Client: The target is N-acetylmuramoyl-L-alanine amidase, possibly a single domain of it, and the binder is a nanobody of 119 residues. How does the starting design sit on it?
Target sequence: MKGLIPILDAGHGGMIAGQYQTAGKRSPNWEKGIIYEGMANRWVVNRTIELLDNAKIPYLHASPEFTDIPLWQRVQRSNDWHREQPNQVYLVSSHFNAGGGKGGEIFTSKGETKSDPIATIFYKHMVDGLDDHVMRNDYSDGDPDKEASFKVLVDTNCPAVLIEWAFMDNKNDYNRIWDKSFIEQCAQVQFCAIEELYR
Starting binder sequence: QVKLQESGGGLVQPGESLTLSCAVSVRLSDLNSVGWYRQAPGKQREMVASILIGGSENYLDSVKGRFTVSRDNTKNTVKLQMNSLKPEDTAIYYCNAWLVVRNSQDLYWGQGTQVTVSS

Backbone model:
């Protein structure tokens, strides 16, 4: 599919004047400090934006603010773009995981057939571009205990994928998230997948 | 700044064909998509057909197999070939262009051309 425009989404809120804008959604307080998921999401997404700008590849952003834009509003923005330009956009949401697992994974909403080819492209680049990172092999929709974070998949009318880059509560993954080279690899992966869907 | 001018509308009988044309004031390769929308009285505007910059085409389900969108990048024109027209195809047809730059979109619309399919 050529010429598709990504709608970027950085899950949760960021930091404004030292105040994290989301309740919870953070790592344990280990030796390198607390990872705030919404900031880590923005490390990846904002670096991806720099890459897209340099390559002159267009994008839209459902959550450019550092405040915690509610899920319904991310959905509304995405659905407005899709309604105005049907079948020309897709949503890619960036998150970091918790719950005792490890590695990266990607989800789509169940039954949305146009999301699966997009997720396949992202997954391929994740496998190829995330050095020595465990990749979970399921890019379908997630289990029920992640339902709240998956509302952007269920309620969005365009194709949508959600990426969990690594687990904030796994010690190896925690150390990787603090490693700027890993964040750069995540952004490069996202960029390469977007580039493949655009060119 | 992007100007779109439609032509080719008119009154036809069911089963007949029309070709709509749209002259575009910029190179089509500078736009993310071009296409056709329509609006019938009392209804919301709906996409009929579009072509993305990469060449992919999209169609409203009710026109698939009957309508064909095309572009001529040399002449900066977009066309809609409408075959097997039905009364429910009666609407004002608008040429549309879409441009996305750095989390900003611009939508450009022509003035519209009336297509009427009479019984």
């Amino acid at each position: 599919m050529k010429g598709l425009i990504p709608i970027l989404d950085a899950g949760h809120g960021g930091m404004i004047a030292g105040q994290y804008q989301t309740a919870g959604k953070r790592s344990p307080n280990w030796e390198k400090g607390i990872i705030y998921e919404g900031m880590a999401n923005r490390w990846v997404v904002n670096r991806t934006i720099e890459l897209l700008d340099n390559a002159k590849i267009p994008y839209l952003h459902a959550s450019p603010e550092f405040t915690d834009i509610p899920l319904w509003q991310r959905v509304q923005r995405s659905n407005d773009w899709h309604r105005e330009q049907p079948n020309q956009v897709y949503l890619v949401s960036s998150h970091f995981n918790a719950g005792g697992g490890k590695g990266g994974e990607i989800f789509t909403s169940k039954g949305e057939t146009k999301s699966d080819p997009i997720a396949t492209i992202f997954y391929k680049h994740m496998v190829d571009g995330l050095d020595d990172h465990v990749m979970r092999n399921d890019y379908s929709d997630g289990d029920p205990d992640k339902e709240a974070s998956f509302k952007v998949l269920v309620d969005t009318n365009c194709p949508a994928v959600l990426i969990e880059w690594a687990f904030m509560d796994n010690k190896n993954d925690y150390n990787r998230i603090w490693d700027k080279s890993f964040i750069e690899q995540c952004a490069q992966v996202q960029f390469c997948a977007i580039e493949e869907l655009y060119r | 700044q992007v100007k779109l001018q439609e032509s080719g509308g008119g009154l036809v009988q069911p089963g007949e064909s029309l070709t709509l044309s749209c002259a575009v004031s910029v190179r089509l390769s500078d736009l993310n998509s071009v296409g056709w929308y329509r609006q019938a009285p009392g209804k919301q505007r709906e996409m009929v057909a579009s072509i993305l910059i990469g060449g992919s085409e999209n169609y409203l389900d009710s026109v698939k197999g009957r309508f064909t969108v095309s572009r001529d990048n040399t002449k900066n024109t977009v066309k809609l070939q409408m075959n097997s027209l039905k009364p429910e195809d009666t609407a004002i047809y608008y040429c549309n262009a879409w441009l996305v730059v750095r989390n900003s979109q611009d939508l450009y619309w022509g003035q519209g051309t009336q297509v009427t399919v009479s019984s």

Consultant: Residues are numbered sequentially along each chain, not by an antibody scheme. The binder faces a surface made mostly of target loops: residues 1 to 4, 58 to 61 and 85 to 88, with Asp53, Trp81, Glu84 and Tyr198 from nearby helices. The binder's CDR3 does much of the work. Its Trp98 lies against the target's Ile5, Gln85, Gln88 and Val89, its Asn103 hydrogen-bonds with the target's Tyr59 and His61, and its Gln105 hydrogen-bonds to the target's Glu84. CDR1 adds polar contacts through Asn32 and Ser33, and CDR2 adds packing through Leu52 and Ile53. Structures and binding effects alike are predicted, by scoring modelled interfaces; nothing here is measured.

Client: Take the starting design as the first template, meaning the best design so far. How does the Trp98 to Phe mutant compare with it in affinity for the target?

Consultant: Trp98, in CDR3, makes the four contacts just described. The mutant is predicted to fall short of the template, which stays as it is. Phe98 keeps the target's Gln85 and Gln88 but loses Ile5 and Val89, plausibly because its ring is smaller.

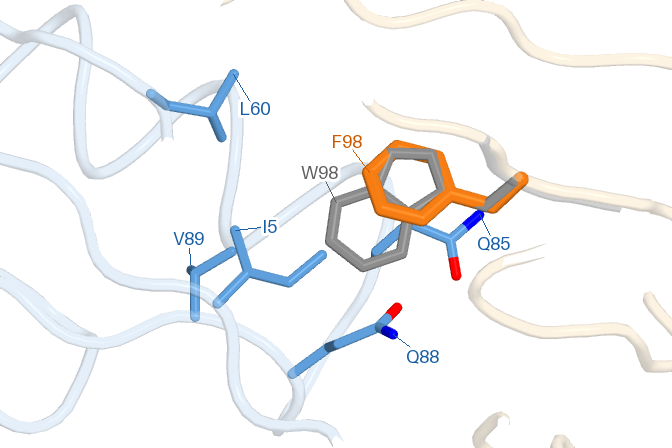
Trp98 to Phe on the binder, old side chain gray and new one orange, with the target's Ile5, Leu60, Gln85, Gln88 and Val89 in blue. In every panel, a dashed line is a polar contact in that particular model; the text counts only contacts that most of the models share.

Client: Is the Gln105 to Arg mutant expected to keep, gain or lose binding?

Consultant: Gln105, also in CDR3, hydrogen-bonds to the target's Glu84. The mutant is likely to gain binding, by prediction, and becomes the new template. Arg105 packs on Glu84 and forms a salt bridge with it. The likely reason is charge: a positive side chain now meets a negative one.

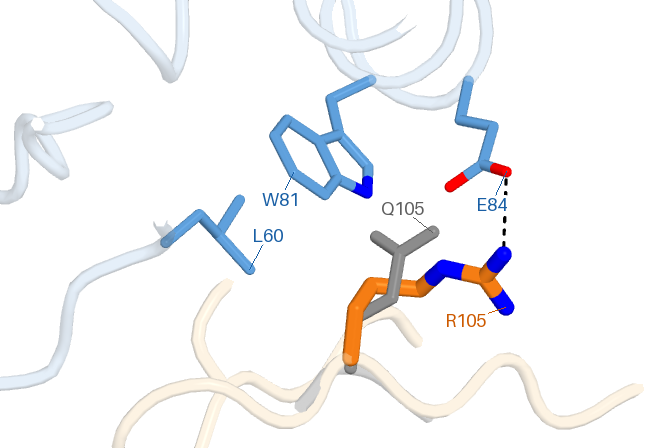
Gln105 to Arg on the binder, with the target's Leu60, Trp81 and Glu84.

Client: Next come two substitutions together, Trp98 to Phe and Asp106 to Tyr. Do they make a weaker binder?

Consultant: In this template, Trp98 packs on the target's Leu60, Gln85 and Gln88 and hydrogen-bonds to Glu84, while Asp106, near the end of CDR3, has no steady target contact. The pair is not weaker; it is predicted to be stronger, and is carried forward. Phe98 keeps only Gln85 and Gln88, and Tyr106 still has no steady contact. The contacts don't explain the gain, and the two effects can't be separated. Phe98 alone scores worse in the starting design, but that design also lacks Arg105.

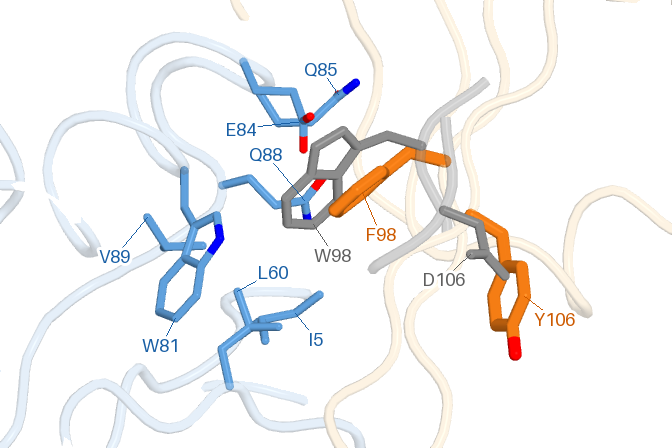
Trp98 to Phe on the binder, from the mutant that also carries Asp106 to Tyr, with the target's Ile5, Leu60, Trp81, Glu84, Gln85, Gln88 and Val89.

Client: How does the Leu52 to His mutant fare?

Consultant: Leu52 is in CDR2 and packs on the target's Gln88. The mutant is predicted to fare worse, so the template stands. His52 still packs on Gln88, but elsewhere Ser33 and Tyr37 lose hydrogen bonds to the target's Gln88 and Gln85, and Ile53 loses its packing on Tyr198. Perhaps the bulkier, more polar ring disturbs its neighbours.

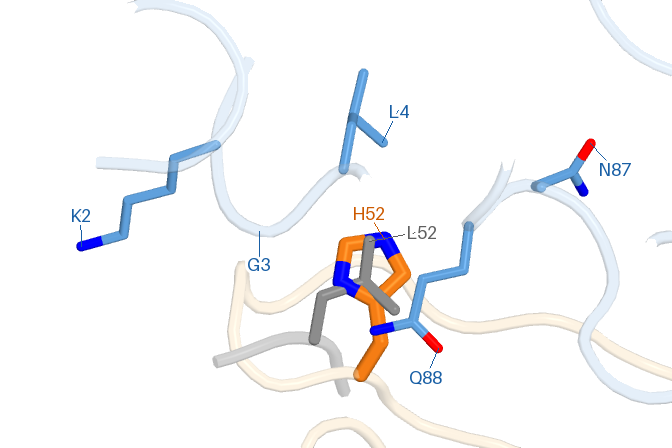
Leu52 to His on the binder, with the target's Lys2, Gly3, Leu4, Asn87 and Gln88.

Client: And the Ser104 to Lys mutant, compared with the template in affinity?

Consultant: Ser104, in CDR3, has no steady contact with the target. The mutant is predicted to outperform the template and replaces it. Yet Lys104 only just reaches the target's Leu60, and the one other gain is Asn103 packing on His61. That is too little to account for the result.

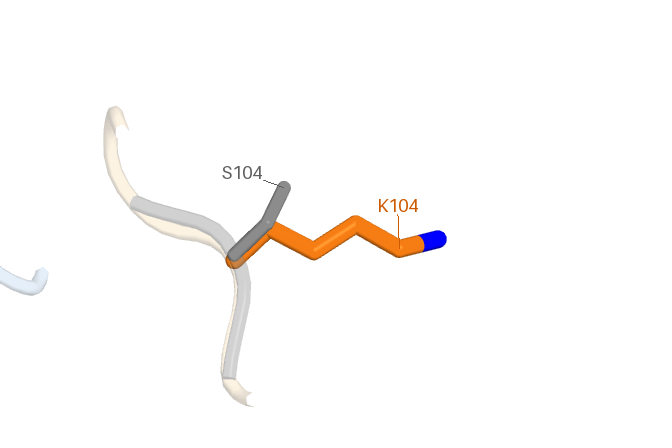
Ser104 to Lys on the binder, with no target residue close enough to be drawn.

Client: Is the Ser33 to Lys mutant likely to keep, gain or lose binding?

Consultant: Ser33, in CDR1, hydrogen-bonds to the target's Gln88. The mutant is likely to lose binding, by a large predicted margin, and is set aside. The model can't place Lys33 reliably, so there are no new contacts to read. A long, charged side chain may simply not suit a spot that holds a small one.

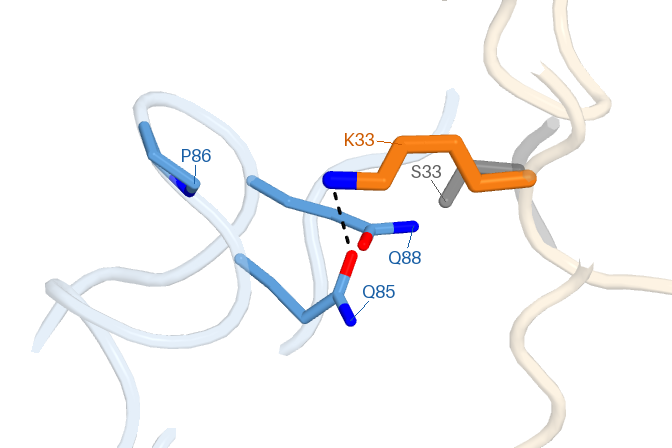
Ser33 to Lys on the binder, with the target's Gln85, Pro86 and Gln88.

Client: Does Gly54 to Tyr give a weaker binder?

Consultant: Gly54, in CDR2, makes only slight contact with the target's Lys2 and Gly3. The mutant is not weaker, just equivalent by prediction, and the template is kept. Tyr54 packs on the target's Lys2, Tyr198 and Arg199, so the ring finds surface to cover, but the added contact brings no predicted advantage.

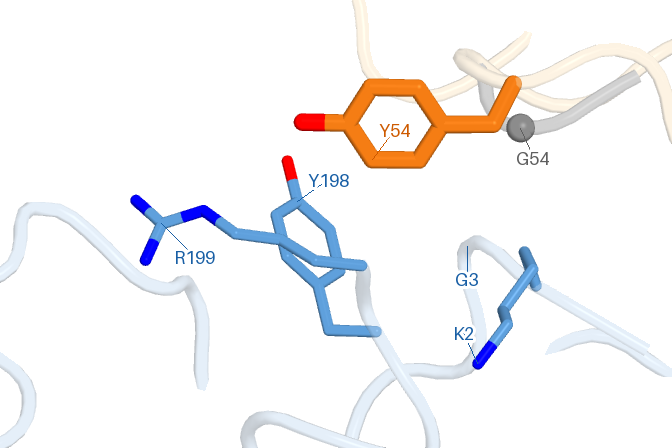
Gly54 to Tyr on the binder, with the target's Lys2, Gly3, Tyr198 and Arg199.

Client: How does a mutant with both Gly54 to Ala and Asn103 to Leu fare?

Consultant: Gly54 is as before. Asn103, in CDR3, packs on the target's Tyr59, Leu60 and His61, shares a backbone-to-backbone hydrogen bond with Tyr59, and hydrogen-bonds through its side chain to the backbone of His61. The double mutant is predicted to fare far worse, and the template holds. Ala54 packs on Lys2. Leu103 still packs on all three residues but has neither hydrogen bond. Losing a polar side chain there may well matter, though the pair doesn't isolate it.

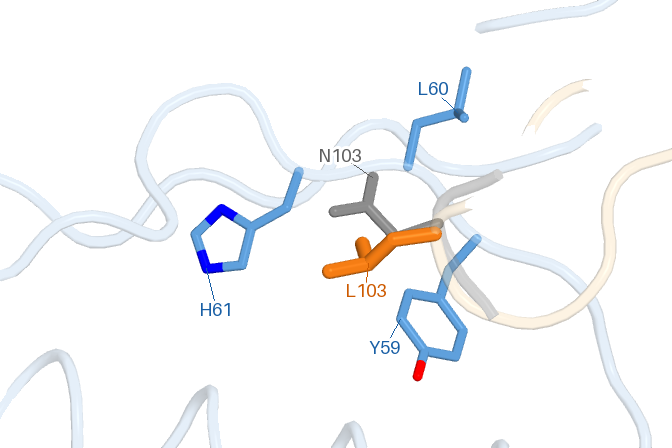
Asn103 to Leu on the binder, from the mutant that also carries Gly54 to Ala, with the target's Tyr59, Leu60 and His61.

Client: How does the Asn32 to Ser mutant compare in affinity?

Consultant: Asn32, in CDR1, packs on the target's Ile5 and hydrogen-bonds to Tyr198. The mutant is predicted to fall short, and the template is unchanged. Ser32 loses both contacts and makes only a backbone hydrogen bond to Gln88. Its shorter side chain probably reaches less of the target.

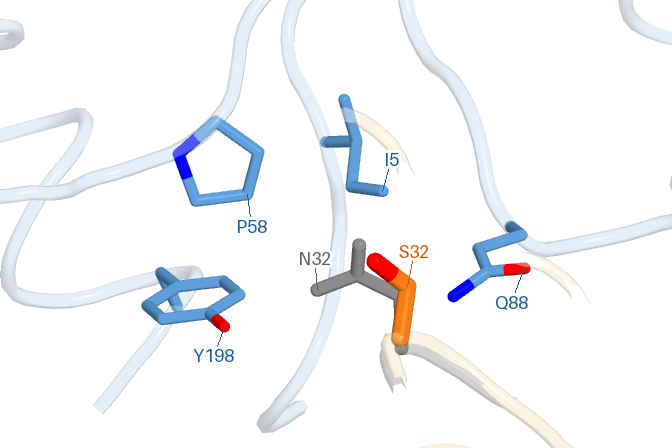
Asn32 to Ser on the binder, with the target's Ile5, Pro58, Gln88 and Tyr198.

Client: Would Phe98 to Met together with Arg102 to Lys keep, gain or lose binding?

Consultant: Both residues are in CDR3. Phe98 packs on the target's Gln85 and Gln88; Arg102 packs on Asp53 and forms a salt bridge with it. The pair is likely to lose binding, with a large predicted drop, and is not carried forward. Met98 keeps both glutamines and adds Ile5, while Lys102 packs on Asp53 without the salt bridge. That lost charge pairing is a plausible cause, but the loss of the aromatic ring can't be ruled out.

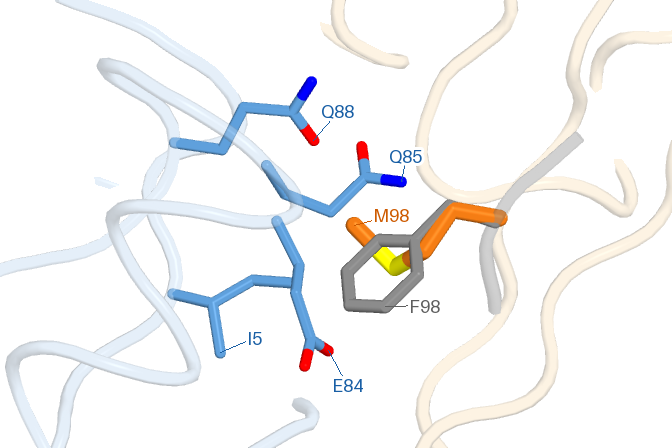
Phe98 to Met on the binder, from the mutant that also carries Arg102 to Lys, with the target's Ile5, Glu84, Gln85 and Gln88.

Client: Is the Leu107 to Ala mutant a weaker binder?

Consultant: Leu107, at the end of CDR3, packs on the target's Glu84. Yes, the mutant is predicted to be weaker, so the template remains. Ala107 has no steady contact with the target, as might be expected of a much smaller side chain.

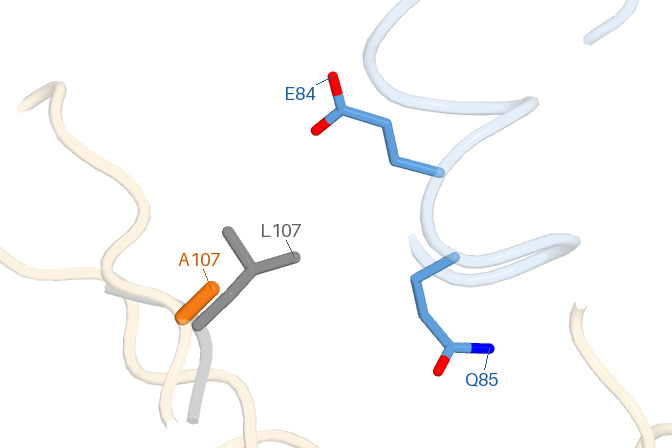
Leu107 to Ala on the binder, with the target's Glu84 and Gln85.

Client: How does the mutant with Ser33 to Ala and Asn58 to His fare?

Consultant: Ser33 hydrogen-bonds to the target's Gln88, and Asn58, in CDR2, packs on Asn87. The double mutant is predicted to fare far worse, and the template stays. His58 still packs on Asn87, whereas Ala33 makes only slight contact with Gln85 and Gln88. Alanine can't replace the serine's side-chain hydrogen bond, which may contribute, but the two substitutions aren't tested apart.

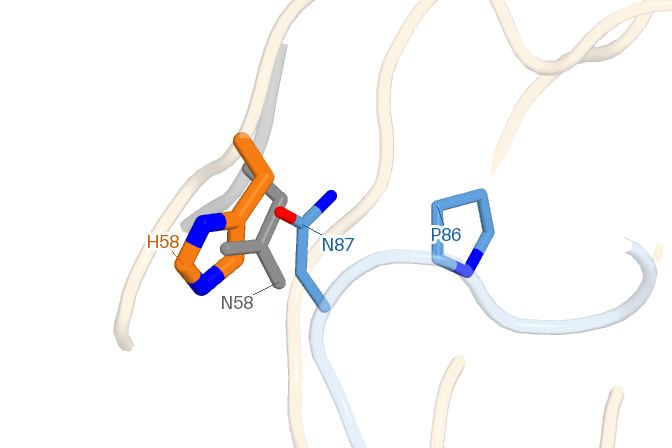
Asn58 to His on the binder, from the mutant that also carries Ser33 to Ala, with the target's Pro86 and Asn87.

Client: Back at position 52, how does Leu52 to Asn compare with the template?

Consultant: Leu52 now packs on the target's Gly3. The mutant is predicted to match the template closely, and does not replace it. Asn52 hydrogen-bonds to the backbone of Lys2 and to Gln88, while Ser33 loses its hydrogen bond to Gln88 and Phe98 its packing there. New polar contacts may roughly offset those losses.

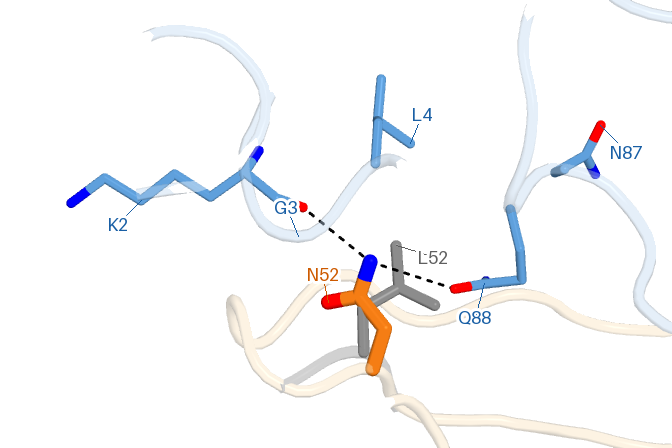
Leu52 to Asn on the binder, with the target's Lys2, Gly3, Leu4, Asn87 and Gln88.

Client: Is the Arg105 to Met mutant expected to keep, gain or lose binding?

Consultant: Arg105 packs on the target's Leu60 and Trp81 and forms a salt bridge with Glu84. The mutant is likely to lose binding, by a large predicted margin, and is dropped. Met105 packs on Trp81 and Glu84, but having no charge it can't form the salt bridge.

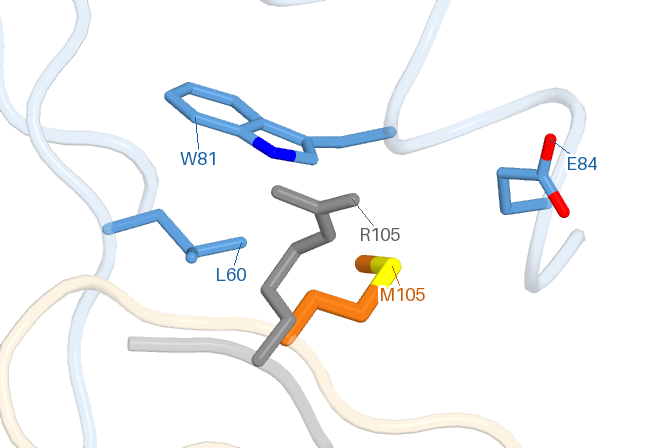
Arg105 to Met on the binder, with the target's Leu60, Trp81 and Glu84.

Client: Does Arg105 to Gln, which restores the starting residue, make a weaker binder?

Consultant: The arginine's contacts are those just given. Yes, the mutant is predicted to be far weaker, and the template stands. Gln105 packs only on Trp81. It is polar but uncharged, so the salt bridge is again the likely loss.

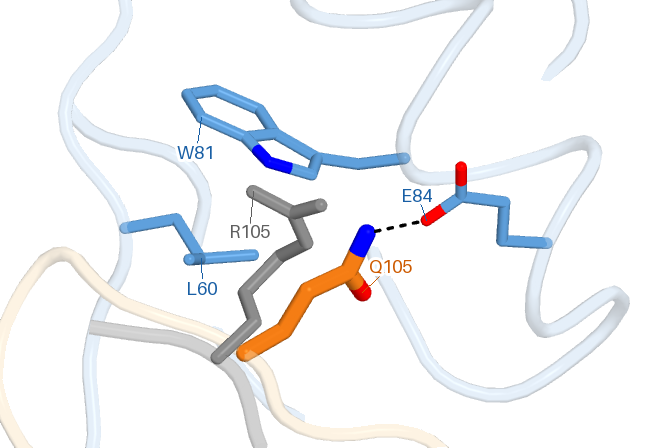
Arg105 to Gln on the binder, with the target's Leu60, Trp81 and Glu84.

Client: Which design is best overall?

Consultant: The template that carries Trp98 to Phe, Ser104 to Lys, Gln105 to Arg and Asp106 to Tyr. It is predicted to bind far better than the starting design, and its modelled interface is confident. Whether it really binds is unknown.
Final binder sequence: QVKLQESGGGLVQPGESLTLSCAVSVRLSDLNSVGWYRQAPGKQREMVASILIGGSENYLDSVKGRFTVSRDNTKNTVKLQMNSLKPEDTAIYYCNAFLVVRNKRYLYWGQGTQVTVSS

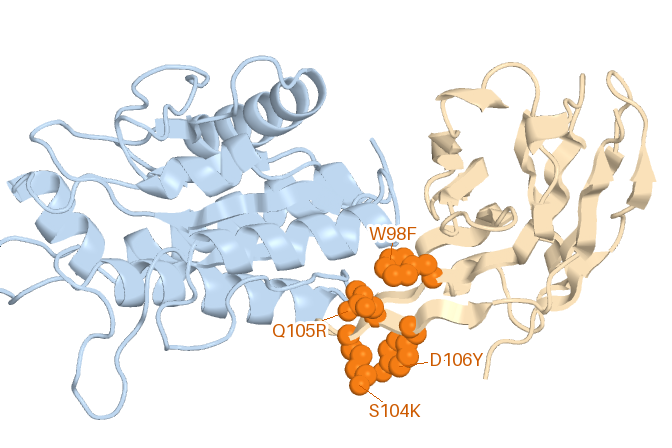
The whole final complex, target pale blue and binder pale orange, with the side chains that differ from the start as orange spheres.

Client: What does this target want from a binder?

Consultant: The predictions favor these choices. Facing the target's Glu84, position 105 wants a positive side chain: arginine beats glutamine in two backgrounds and methionine in one. Arg102 pairs with the target's Asp53 in a similar way, though lysine there is tested only alongside a change at 98.

In CDR1, keep Asn32, which reaches Ile5 and Tyr198, and keep position 33 small and polar. Lysine there is strongly disfavored, and alanine also does badly, though only alongside a change at 58. Asn103 holds the loop around the target's Tyr59 and His61 with hydrogen bonds; leucine looks like a poor substitute, but it is tested only with a second change.

Position 107 wants a side chain larger than alanine, and leucine serves. Position 52 accepts leucine or asparagine but not histidine, and position 54 accepts glycine or tyrosine equally. At 98, the aromatic choice depends on context: phenylalanine loses to tryptophan in the starting design, yet is part of a gain alongside Tyr106 once Arg105 is present. The benefit of Lys104 is predicted but unexplained.

Above all, avoid giving up charge pairing or hydrogen bonds for greasy contact alone.